# Substitutions in a nanobody designed against a Clostridiaceae rhodanese domain-containing protein

The target is a rhodanese domain-containing protein from Clostridiaceae.

Target sequence: MIMNNSKVKNITSTEAKDLIHENSDTIILDVRTKGEYLSGHIPGAKLASLNLLPDDIDDFEEYKNKPIIIYCASGVRSKTAVNILLENGFSDIHHLYKGFSSWNFDIEK

Starting nanobody, numbered sequentially along the chain: DVQLQASGGGSVQAGGSLRLSCVASQNISDFFSMGWYRQVPGSQRERVALIGNRKISYAGSVEGRFTISRDNAKNSIYLQMNNLKPEDSAVYYCRAFAEIFYWGQGTQVTVSS

Predicted starting complex, target first:
Amino acid sequence: MIMNNSKVKNITSTEAKDLIHENSDTIILDVRTKGEYLSGHIPGAKLASLNLLPDDIDDFEEYKNKPIIIYCASGVRSKTAVNILLENGFSDIHHLYKGFSSWNFDIEK
Amino acid sequence: DVQLQASGGGSVQAGGSLRLSCVASQNISDFFSMGWYRQVPGSQRERVALIGNRKISYAGSVEGRFTISRDNAKNSIYLQMNNLKPEDSAVYYCRAFAEIFYWGQGTQVTVSS
């Protein structure tokens, strides 16, 4: 099902970097495995591994109305995670649709 | 290739009970979650109940009346629906989640006053 664009936008790595720089409220969710996260992630990203997200989604309730950047390695896992966020009332979702593979800026470990 | 087969729908008077079953074609312990969703014509599918690895959750409108359960040996989840109301009438769908979503075909539940 195609969700209307008011809640979800597909963004590039440059757009993600600009959003992070321009809005200090931006939350970044990395839905990859813990091992992938520890090997390198977008600076400031919070680990929200997809396999645990159905159980753990309530931990992110306070971010429901904030700009959320959500990503995985290549966009496949994070597309599913977007749907989980929508089901749980998140309203400003920015999907880095080419994933961490497209991230060509600073990395945090 | 995951296949889900939902069954157990039917017609019942308000106050009655039904039990839905969903059988998966593979070991359900491999899924990150399974759940039941429902849809009336013209509306989005809404979550009814979800069973994850550590947590069960329910829509507020069914809490206390519906119970989701899992039987790994039978590769099945169930939805026990008690004290049914006309507003519970819908097509009920089983969903499994393992990196992507898998959906079963729906089973109709009709509750008459």
């Amino acid at each position: 099902m195609i969700m209307n664009n008011s809640k979800v936008k597909n963004i590039t790595s440059t757009e993600a970097k600009d959003l992070i720089h321009e809005n200090s409220d931006t939350i970044i969710l990395d839905v990859r495995t813990k091992g992938e996260y520890l090997s390198g992630h977008i600076p400031g990203a919070k680990l929200a591994s997809l396999n645990l997200l159905p159980d753990d989604i309530d931990d992110f309730e306070e971010y429901k109305n904030k700009p959320i950047i959500i990503y995985c390695a290549s966009g496949v896992r994070s597309k599913t995670a977007v749907n989980i966020l929508l089901e749980n009332g998140f309203s400003d979702i920015h999907h880095l649709y080419k994933g961490f593979s497209s991230w060509n800026f600073d990395i945090e470990k | 290739d995951v296949q889900l087969q939902a069954s157990g729908g039917g017609s019942v008077q308000a106050g009655g009970s039904l039990r839905l079953s969903c059988v998966a074609s593979q070991n359900i312990s491999d899924f990150f979650s399974m759940g039941w969703y429902r849809q009336v014509p013209g509306s989005q599918r809404e979550r009814v109940a979800l069973i994850g690895n550590r947590k069960i959750s329910y829509a507020g409108s069914v809490e206390g009346r519906f119970t989701i359960s899992r039987d790994n040996a039978k590769n099945s989840i169930y939805l026990q629906m008690n004290n049914l109301k006309p507003e519970d009438s819908a097509v009920y769908y089983c969903r499994a989640f393992a990196e992507i979503f898998y959906w079963g075909q729906g089973t109709q539940v009709t509750v008459s006053s």

All structures and binding changes here are computed predictions, not measurements.

## Lys55→Arg, Phe97→Leu and Phe101→Thr

Once these three substitutions are in the starting sequence, predicted affinity is lower. In the parent, CDR2 Lys55 lies against target Asp55 and forms a salt bridge with Asp58. In CDR3, Phe97 rests on target Leu50, Pro54, Thr80 and Ile84, and Phe101 on Thr80 and Asn83. The variant keeps the positive charge and shrinks both rings, but it has no reliable pose, and no single substitution can be blamed. The starting design remains the parent.

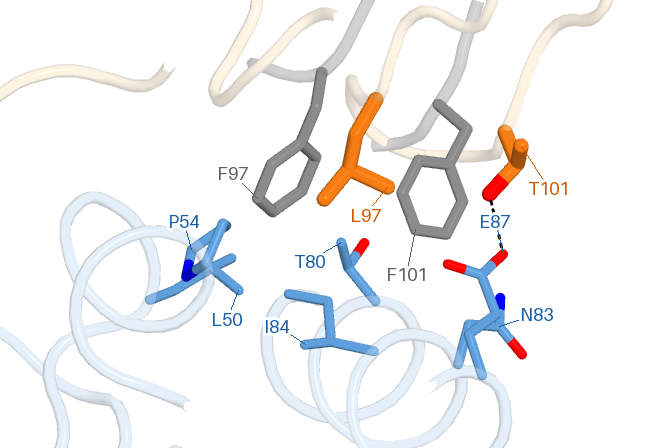
Phe97→Leu and Phe101→Thr near target Leu50, Pro54, Thr80, Asn83 and Ile84, with old side chains gray, new ones orange and target residues blue. Dashes in these pictures mark polar contacts in a single prediction; the discussion ignores those that don't recur across predictions.

## Arg95→His

In this model, Arg95→His appears to leave the nanobody worse at binding. CDR3 Arg95 makes a salt bridge with target Glu87. Histidine is shorter and mostly uncharged at neutral pH, so it probably cannot sustain that pairing, although the variant's placement is too uncertain to confirm this. Arg95 stays.

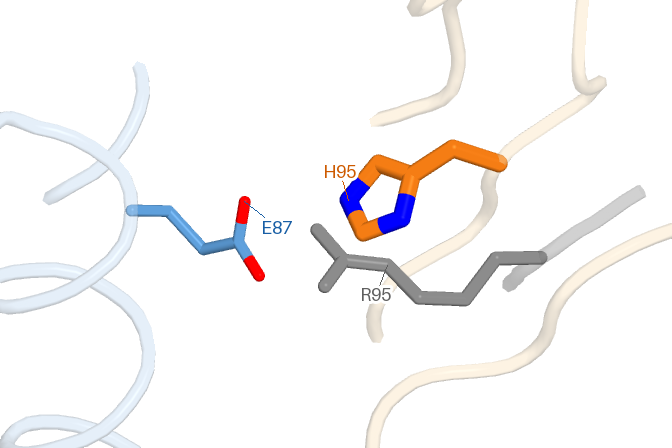
Arg95→His beside target Glu87.

## Phe32→Tyr, Ser33→Arg and Arg54→Phe

For this trio, computed affinity falls far below the parent's. CDR1 Phe32 and Ser33 originally sit against target Leu50/Asn51 and Pro54, respectively, while CDR2 Arg54 touches Asp55 and pairs with Asp56. Removing that charge pair or crowding Pro54 could each hurt, but no dependable pose emerges to tell them apart. None is kept.

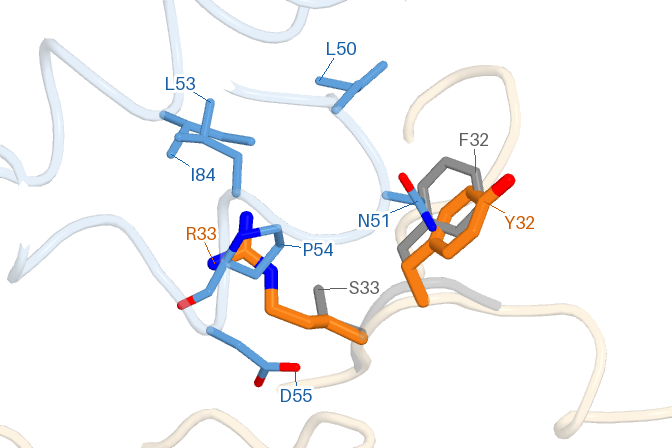
Ser33→Arg and Phe32→Tyr, overlaid on the parent's pose, near target Leu50, Asn51, Pro54 and Asp55.

## Phe32→Gly

When Phe32→Gly is introduced into the parent, predicted binding is greatly weakened. Glycine removes the whole ring that covers target Leu50 and Asn51, and the complex no longer settles into a clear arrangement. Since this is the only change, the likely lesson is that the patch needs a substantial side chain, though a floppier CDR1 may also contribute.

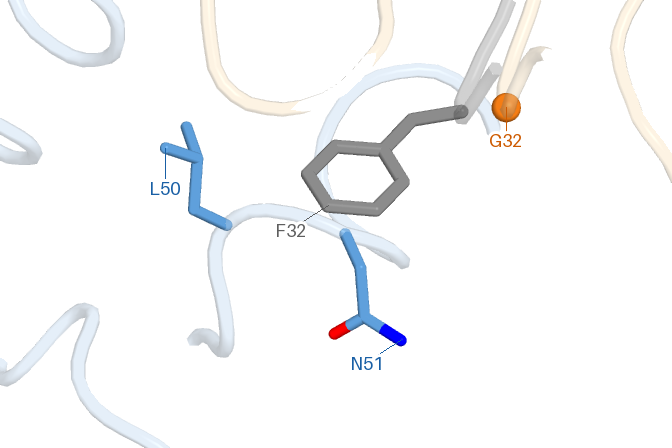
Phe32→Gly beside target Leu50 and Asn51.

## Asn53→Thr

With Asn53→Thr in the sequence, expected affinity is about the same. The backbone hydrogen bond from this CDR2 position to target Asp55 survives, as main-chain bonds can when a side chain is swapped, and threonine adds contact with target Leu52.

Elsewhere, binder Arg47 trades its hydrogen bond to target Asn88 for a salt bridge with Asp58, and binder Arg54 shifts its packing from Asp55 to Leu52. Binder Leu50 takes over from Ser33 against target Pro54. These exchanges seem to cancel, and the parent keeps Asn53.

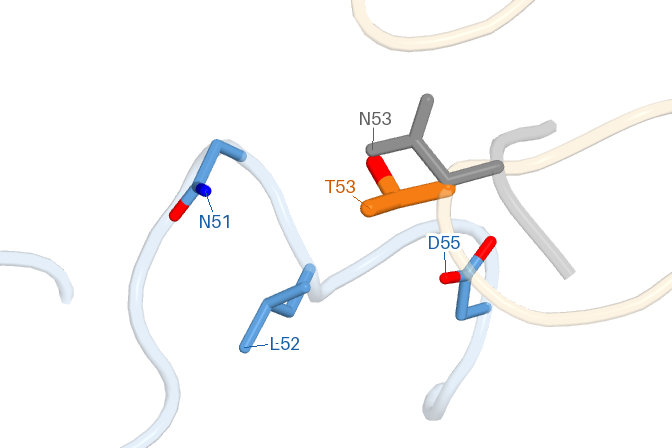
Asn53→Thr near target Asn51, Leu52 and Asp55.

## Gly52→Asp, Ile100→Thr and Phe101→Trp

This combination appears to make the modelled nanobody a weaker binder. In the parent, CDR2 Gly52 only grazes target Asp55, CDR3 Ile100 only grazes Thr80, and Phe101 lies on Thr80 and Asn83. The variant adds a carboxylate near an acidic surface and reshapes CDR3. Its binding geometry is uncertain, so the cause stays open and the set is dropped.

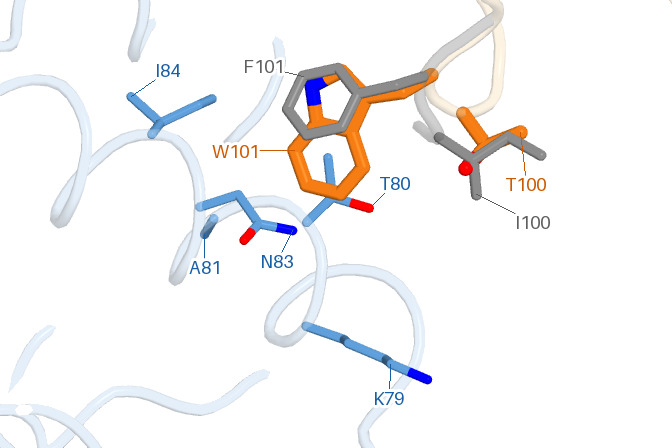
Phe101→Trp and Ile100→Thr, overlaid on the parent's pose, near target Lys79, Thr80, Asn83 and Ile84.

## Gly52→Trp, Asn53→Gln and Glu99→Phe

Here, predicted affinity is sharply diminished relative to the parent. Two substitutions add bulk where CDR2 approaches target Asp55. The third replaces CDR3 Glu99, which lies against target Arg77 and has a backbone hydrogen bond to Thr80. Crowding or the loss of a negative charge near Arg77 could be responsible, but there is no trustworthy pose to check.

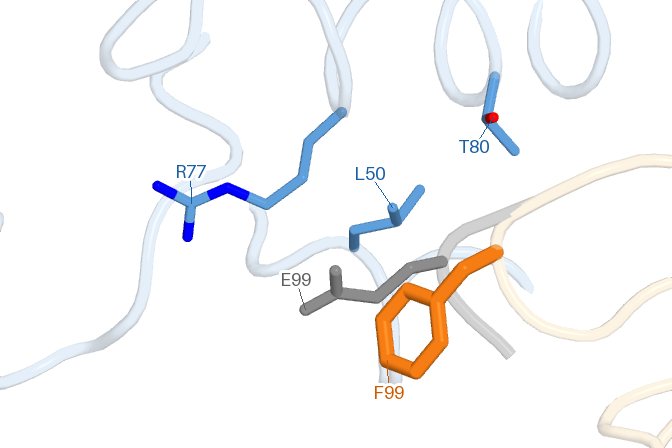
Glu99→Phe near target Leu50, Arg77 and Thr80.

## Phe32→Leu, Ser33→Trp and Glu99→Tyr

When these three enter the parent, computed binding is much weaker. The side chain over target Leu50 and Asn51 shrinks, the one against Pro54 grows enormously, and the glutamate beside Arg77 again becomes aromatic. The model cannot place this variant with confidence, and the three effects cannot be separated. The parent stands.

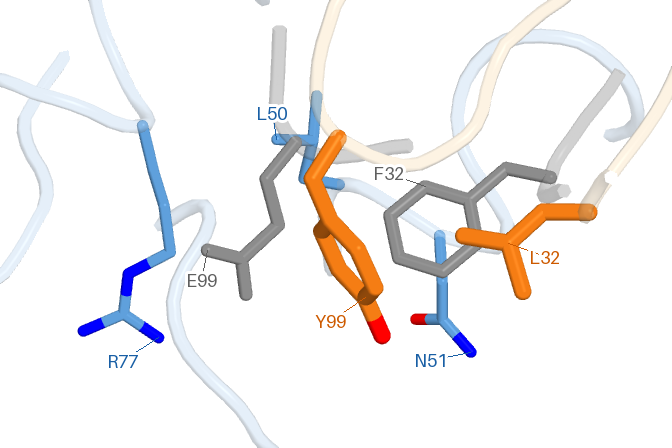
Glu99→Tyr and Phe32→Leu near target Leu50, Asn51 and Arg77.

## Ser33→Asn

Once Ser33→Asn is in place, affinity is predicted to be lower. Serine fits against target Pro54, whereas the asparagine variant lacks a well-defined pose. A proline ring offers an amide side chain no hydrogen-bonding partner, and space may be tight. That would also fit the earlier variants carrying arginine or tryptophan here.

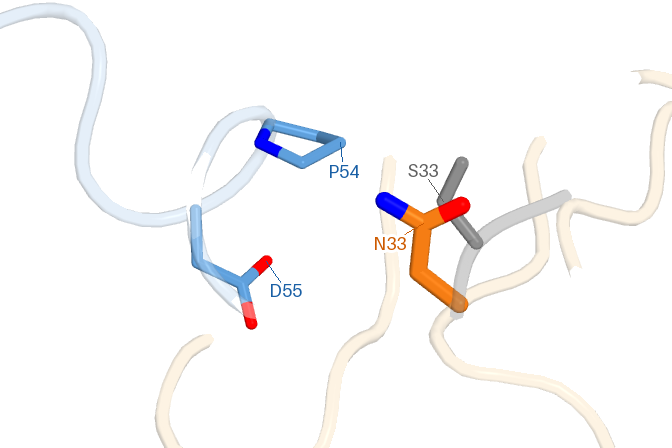
Ser33→Asn beside target Pro54 and Asp55.

## Ile100→Pro

In this model, Ile100→Pro leaves the nanobody essentially no better or worse at binding. Isoleucine's marginal touch on target Thr80 disappears, and the pose shifts. Binder Ser33 exchanges its contact with Pro54 for a hydrogen bond to Asp55, while binder Arg47 and Lys55 gain salt bridges to target Asp58 and Asp56, respectively. Framework Tyr37 loses its hold on target Glu87. Gains apparently offset losses, and Ile100 is retained.

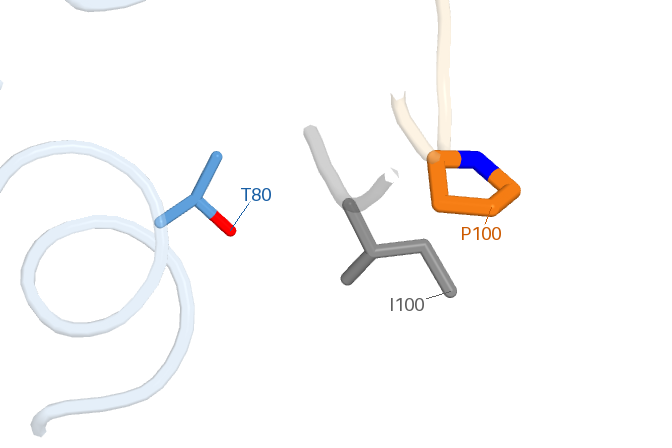
Ile100→Pro beside target Thr80.

## Gly52→Asp

For Gly52→Asp alone, expected affinity is far below the parent's. Glycine just brushes target Asp55, and with aspartate there is no convincing pose. Charge repulsion is plausible, but so is a simple lack of room. The predicted loss is larger than when this substitution came with Ile100→Thr and Phe101→Trp, a difference the contacts do not explain.

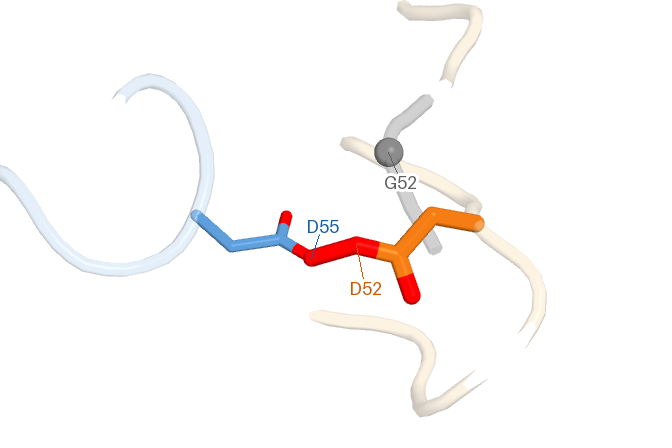
Gly52→Asp beside target Asp55.

## Gly52→Lys

When Gly52→Lys is introduced, modelled binding is also greatly weakened. A lysine might seem a natural partner for target Asp55, yet the pose again becomes unreliable. With both charges faring badly, position 52 more likely depends on glycine's small size or backbone freedom. A residue with hardly any contact is not necessarily free to change.

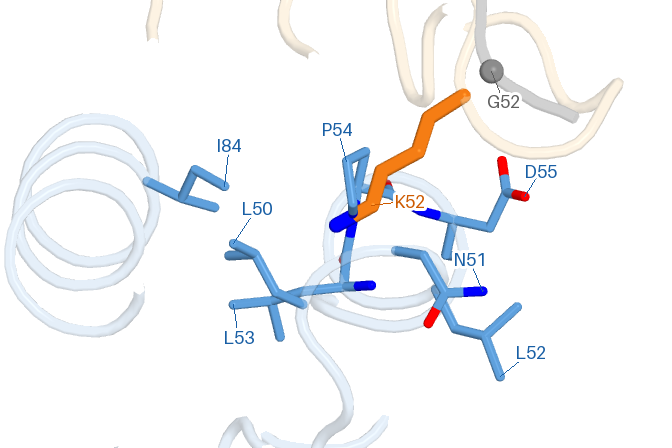
Gly52→Lys, overlaid on the parent's pose, near target Leu50, Asn51, Pro54 and Asp55.

## Ser57→Lys

With Ser57→Lys in the sequence, predicted affinity is much higher. CDR2 Ser57 has no stable contact with the target, while lysine reaches Asp58 and forms a salt bridge. Framework Arg47 also swaps its hydrogen bond to target Asn88 for a salt bridge with Glu87.

The gain probably comes from adding a long, positive side chain at the edge of the acidic patch without displacing the CDR2 contacts already there. This variant becomes the parent.

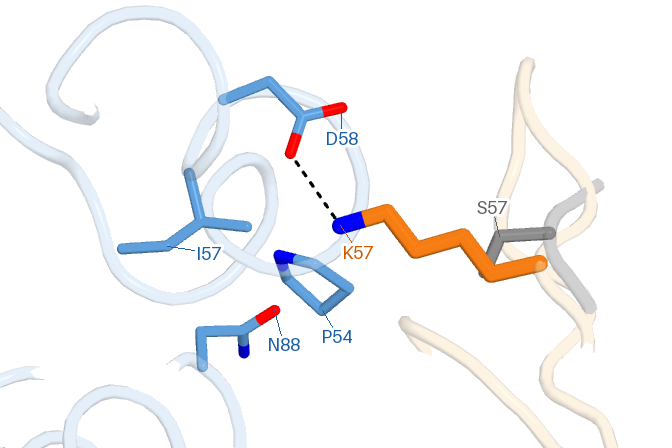
Ser57→Lys near target Pro54, Ile57, Asp58 and Asn88.

## Phe32→Thr, Arg95→Tyr and Phe101→Tyr

In this model, these substitutions leave the nanobody far worse at binding than the Lys57 parent. Thr32 no longer holds target Leu50 and Asn51, and Tyr95 offers nothing in place of the Glu87 salt bridge. The pose shifts, taking residue 101 from target Thr80 and Asn83 to Ile84 and Glu87, with a hydrogen bond to Asn88.

Binder Ser33 leaves Pro54, and Tyr37 leaves Glu87. New polar contacts from Tyr37 and Arg47 apparently cannot compensate, and the variant is discarded.

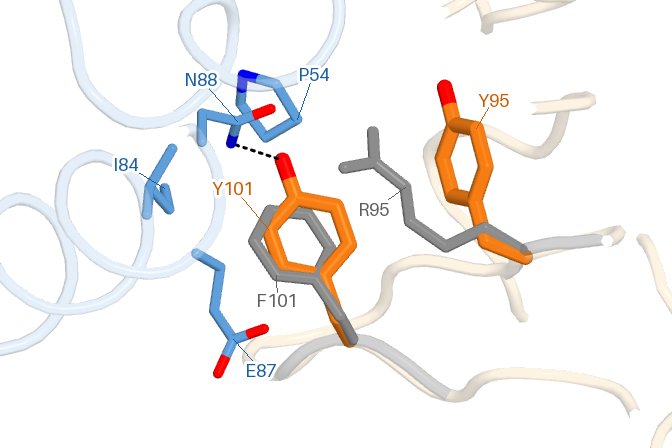
Phe101→Tyr and Arg95→Tyr near target Pro54, Ile84, Glu87 and Asn88, with the parent overlaid on the new pose.

## Phe31→Leu, Phe32→Trp and Phe97→Leu

With this set, computed affinity is greatly improved over the parent. CDR1 position 31 makes no lasting target contact before or after. Trp32 covers target Leu50 and Asn51 as phenylalanine did. Leu97 keeps Pro54 but gives up Leu50, Thr80 and Ile84.

The contacts alone do not explain the gain. Tryptophan's broader ring may cover its patch better, with the smaller leucine making room, but none of the three is tested alone. Phe97→Leu also appears in the first, weaker variant, so its value may depend on context. All three join Lys57 in the new parent.

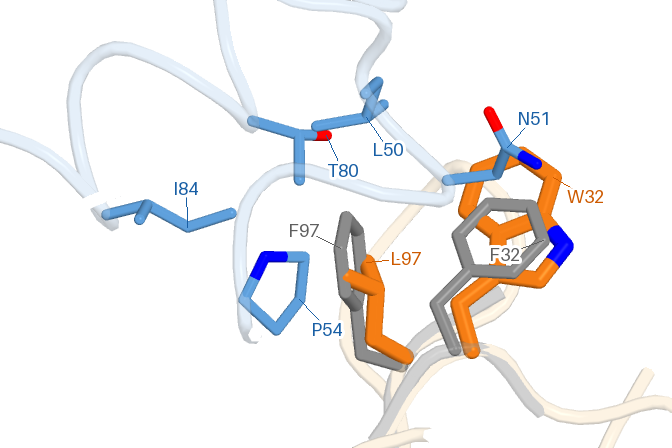
Phe97→Leu and Phe32→Trp near target Leu50, Asn51, Pro54, Thr80 and Ile84.

## Arg54→Tyr, Lys57→His and Ile100→Leu

When these go into the new parent, predicted binding is weakened. Tyr54 preserves the contacts with target Asp55 but makes a hydrogen bond to Asp56 where arginine made a salt bridge. His57 bonds to the backbone of target Pro54 instead of pairing with Asp58, and binder Lys55 loses its Asp58 salt bridge too. Leu100, like isoleucine, only skims target Val76 and Thr80. Lost charge pairing is the likeliest cause, and the parent is unchanged.

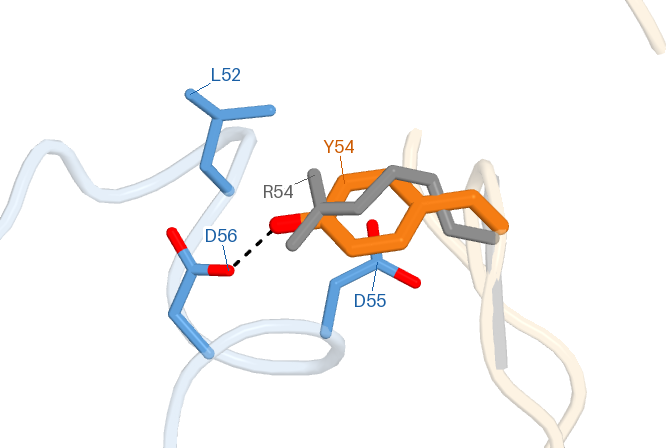
Arg54→Tyr near target Leu52, Asp55 and Asp56.

## Gly52→Asn

Once Gly52→Asn is in the sequence, expected affinity is much lower. Asparagine does form a hydrogen bond to target Asp55, and binder Lys57 gains one to the Pro54 backbone. However, binder Asn53 and Arg54 both lose their backbone hydrogen bonds to Asp55, and Arg54 no longer rests against it.

The new side chain seems to get in the way of the loop's own grip on that aspartate. The same interference could account for the other replacements tried here. Gly52 stays.

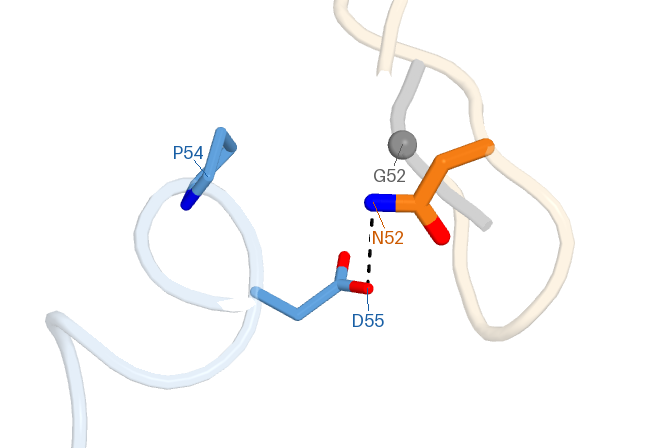
Gly52→Asn beside target Pro54 and Asp55.

## Asn53→Gln, Arg54→Gly and Phe101→Thr

This trio appears to leave the modelled nanobody far worse at binding. It adopts a different pose, in which the backbones of Gln53 and Gly54 bond to target Glu62 instead of Asp55. Arginine's salt bridge to Asp56 is gone, and Thr101 finds no steady replacement for the ring's contacts with Thr80 and Asn83. Weakening CDR2 and CDR3 together probably dislodges the binder. None of these is carried forward.

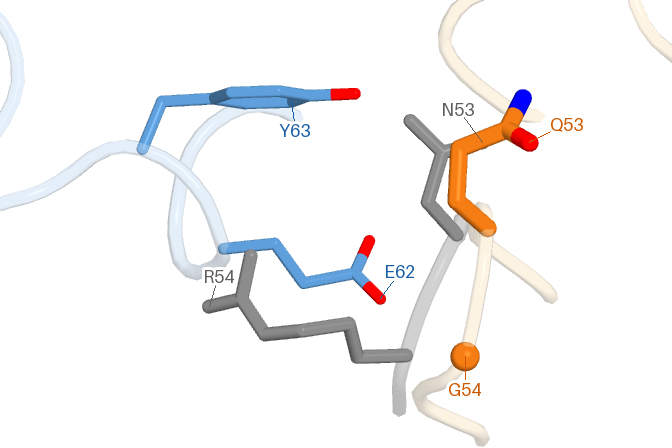
Arg54→Gly and Asn53→Gln near target Glu62 and Tyr63, with the parent overlaid on the new pose.

## Gly52→Lys, Lys55→Asn and Leu97→Val

For this combination, predicted affinity drops far below the parent's, with no credible pose. The parent's Lys55 hydrogen-bonds to target Asp55 and pairs with Asp58, a charge interaction asparagine cannot offer. Valine also shortens the side chain that meets Pro54. Gly52→Lys is already very costly alone in the starting design, so this result says little about the other two.

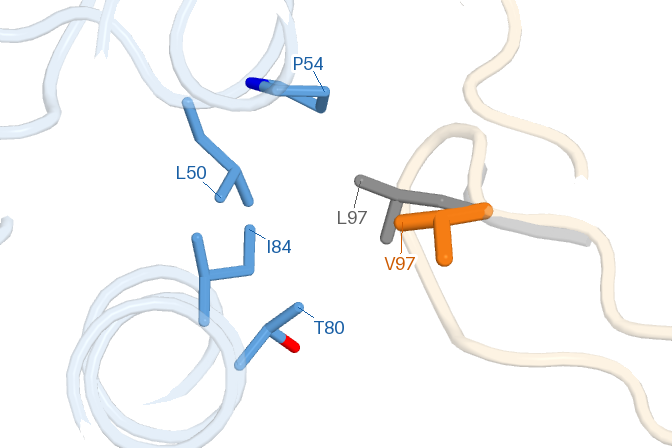
Leu97→Val, overlaid on the parent's pose, near target Leu50, Pro54, Thr80 and Ile84.

## What the predictions favor against this target

The best design carries Phe31→Leu, Phe32→Trp, Ser57→Lys and Phe97→Leu. It is predicted to bind far better than the starting nanobody, with a confidently modelled interface.

Final sequence: DVQLQASGGGSVQAGGSLRLSCVASQNISDLWSMGWYRQVPGSQRERVALIGNRKIKYAGSVEGRFTISRDNAKNSIYLQMNNLKPEDSAVYYCRALAEIFYWGQGTQVTVSS

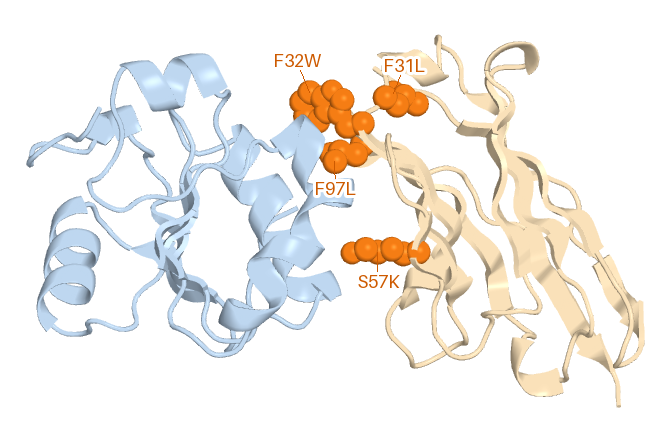
The final complex, with the target pale blue, the binder pale orange and the side chains that differ from the start as orange spheres.

The predictions favor long, positive side chains facing the target's acidic residues. Binder Arg54 pairs with Asp56, Lys55 and Lys57 with Asp58, and Arg95 with Glu87, which Tyr37 also holds. Single substitutions support this most directly at positions 57 and 95. The backbone of binder residues 53–55 grips target Asp55, apparently helped by glycine at 52, while position 53 accepts asparagine or threonine.

For packing, they favor a large aromatic at binder position 32 over target Leu50 and Asn51, with small Ser33 and hydrophobic Leu97 against Pro54. Glu99 beside target Arg77 and Phe101 on Thr80 and Asn83 complete the interface, though neither is changed in isolation. Position 100 seems more forgiving.

What the predictions argue against is adding a side chain at 52, enlarging 33, stripping the ring from 32, or exchanging the salt-bridging residues for neutral ones.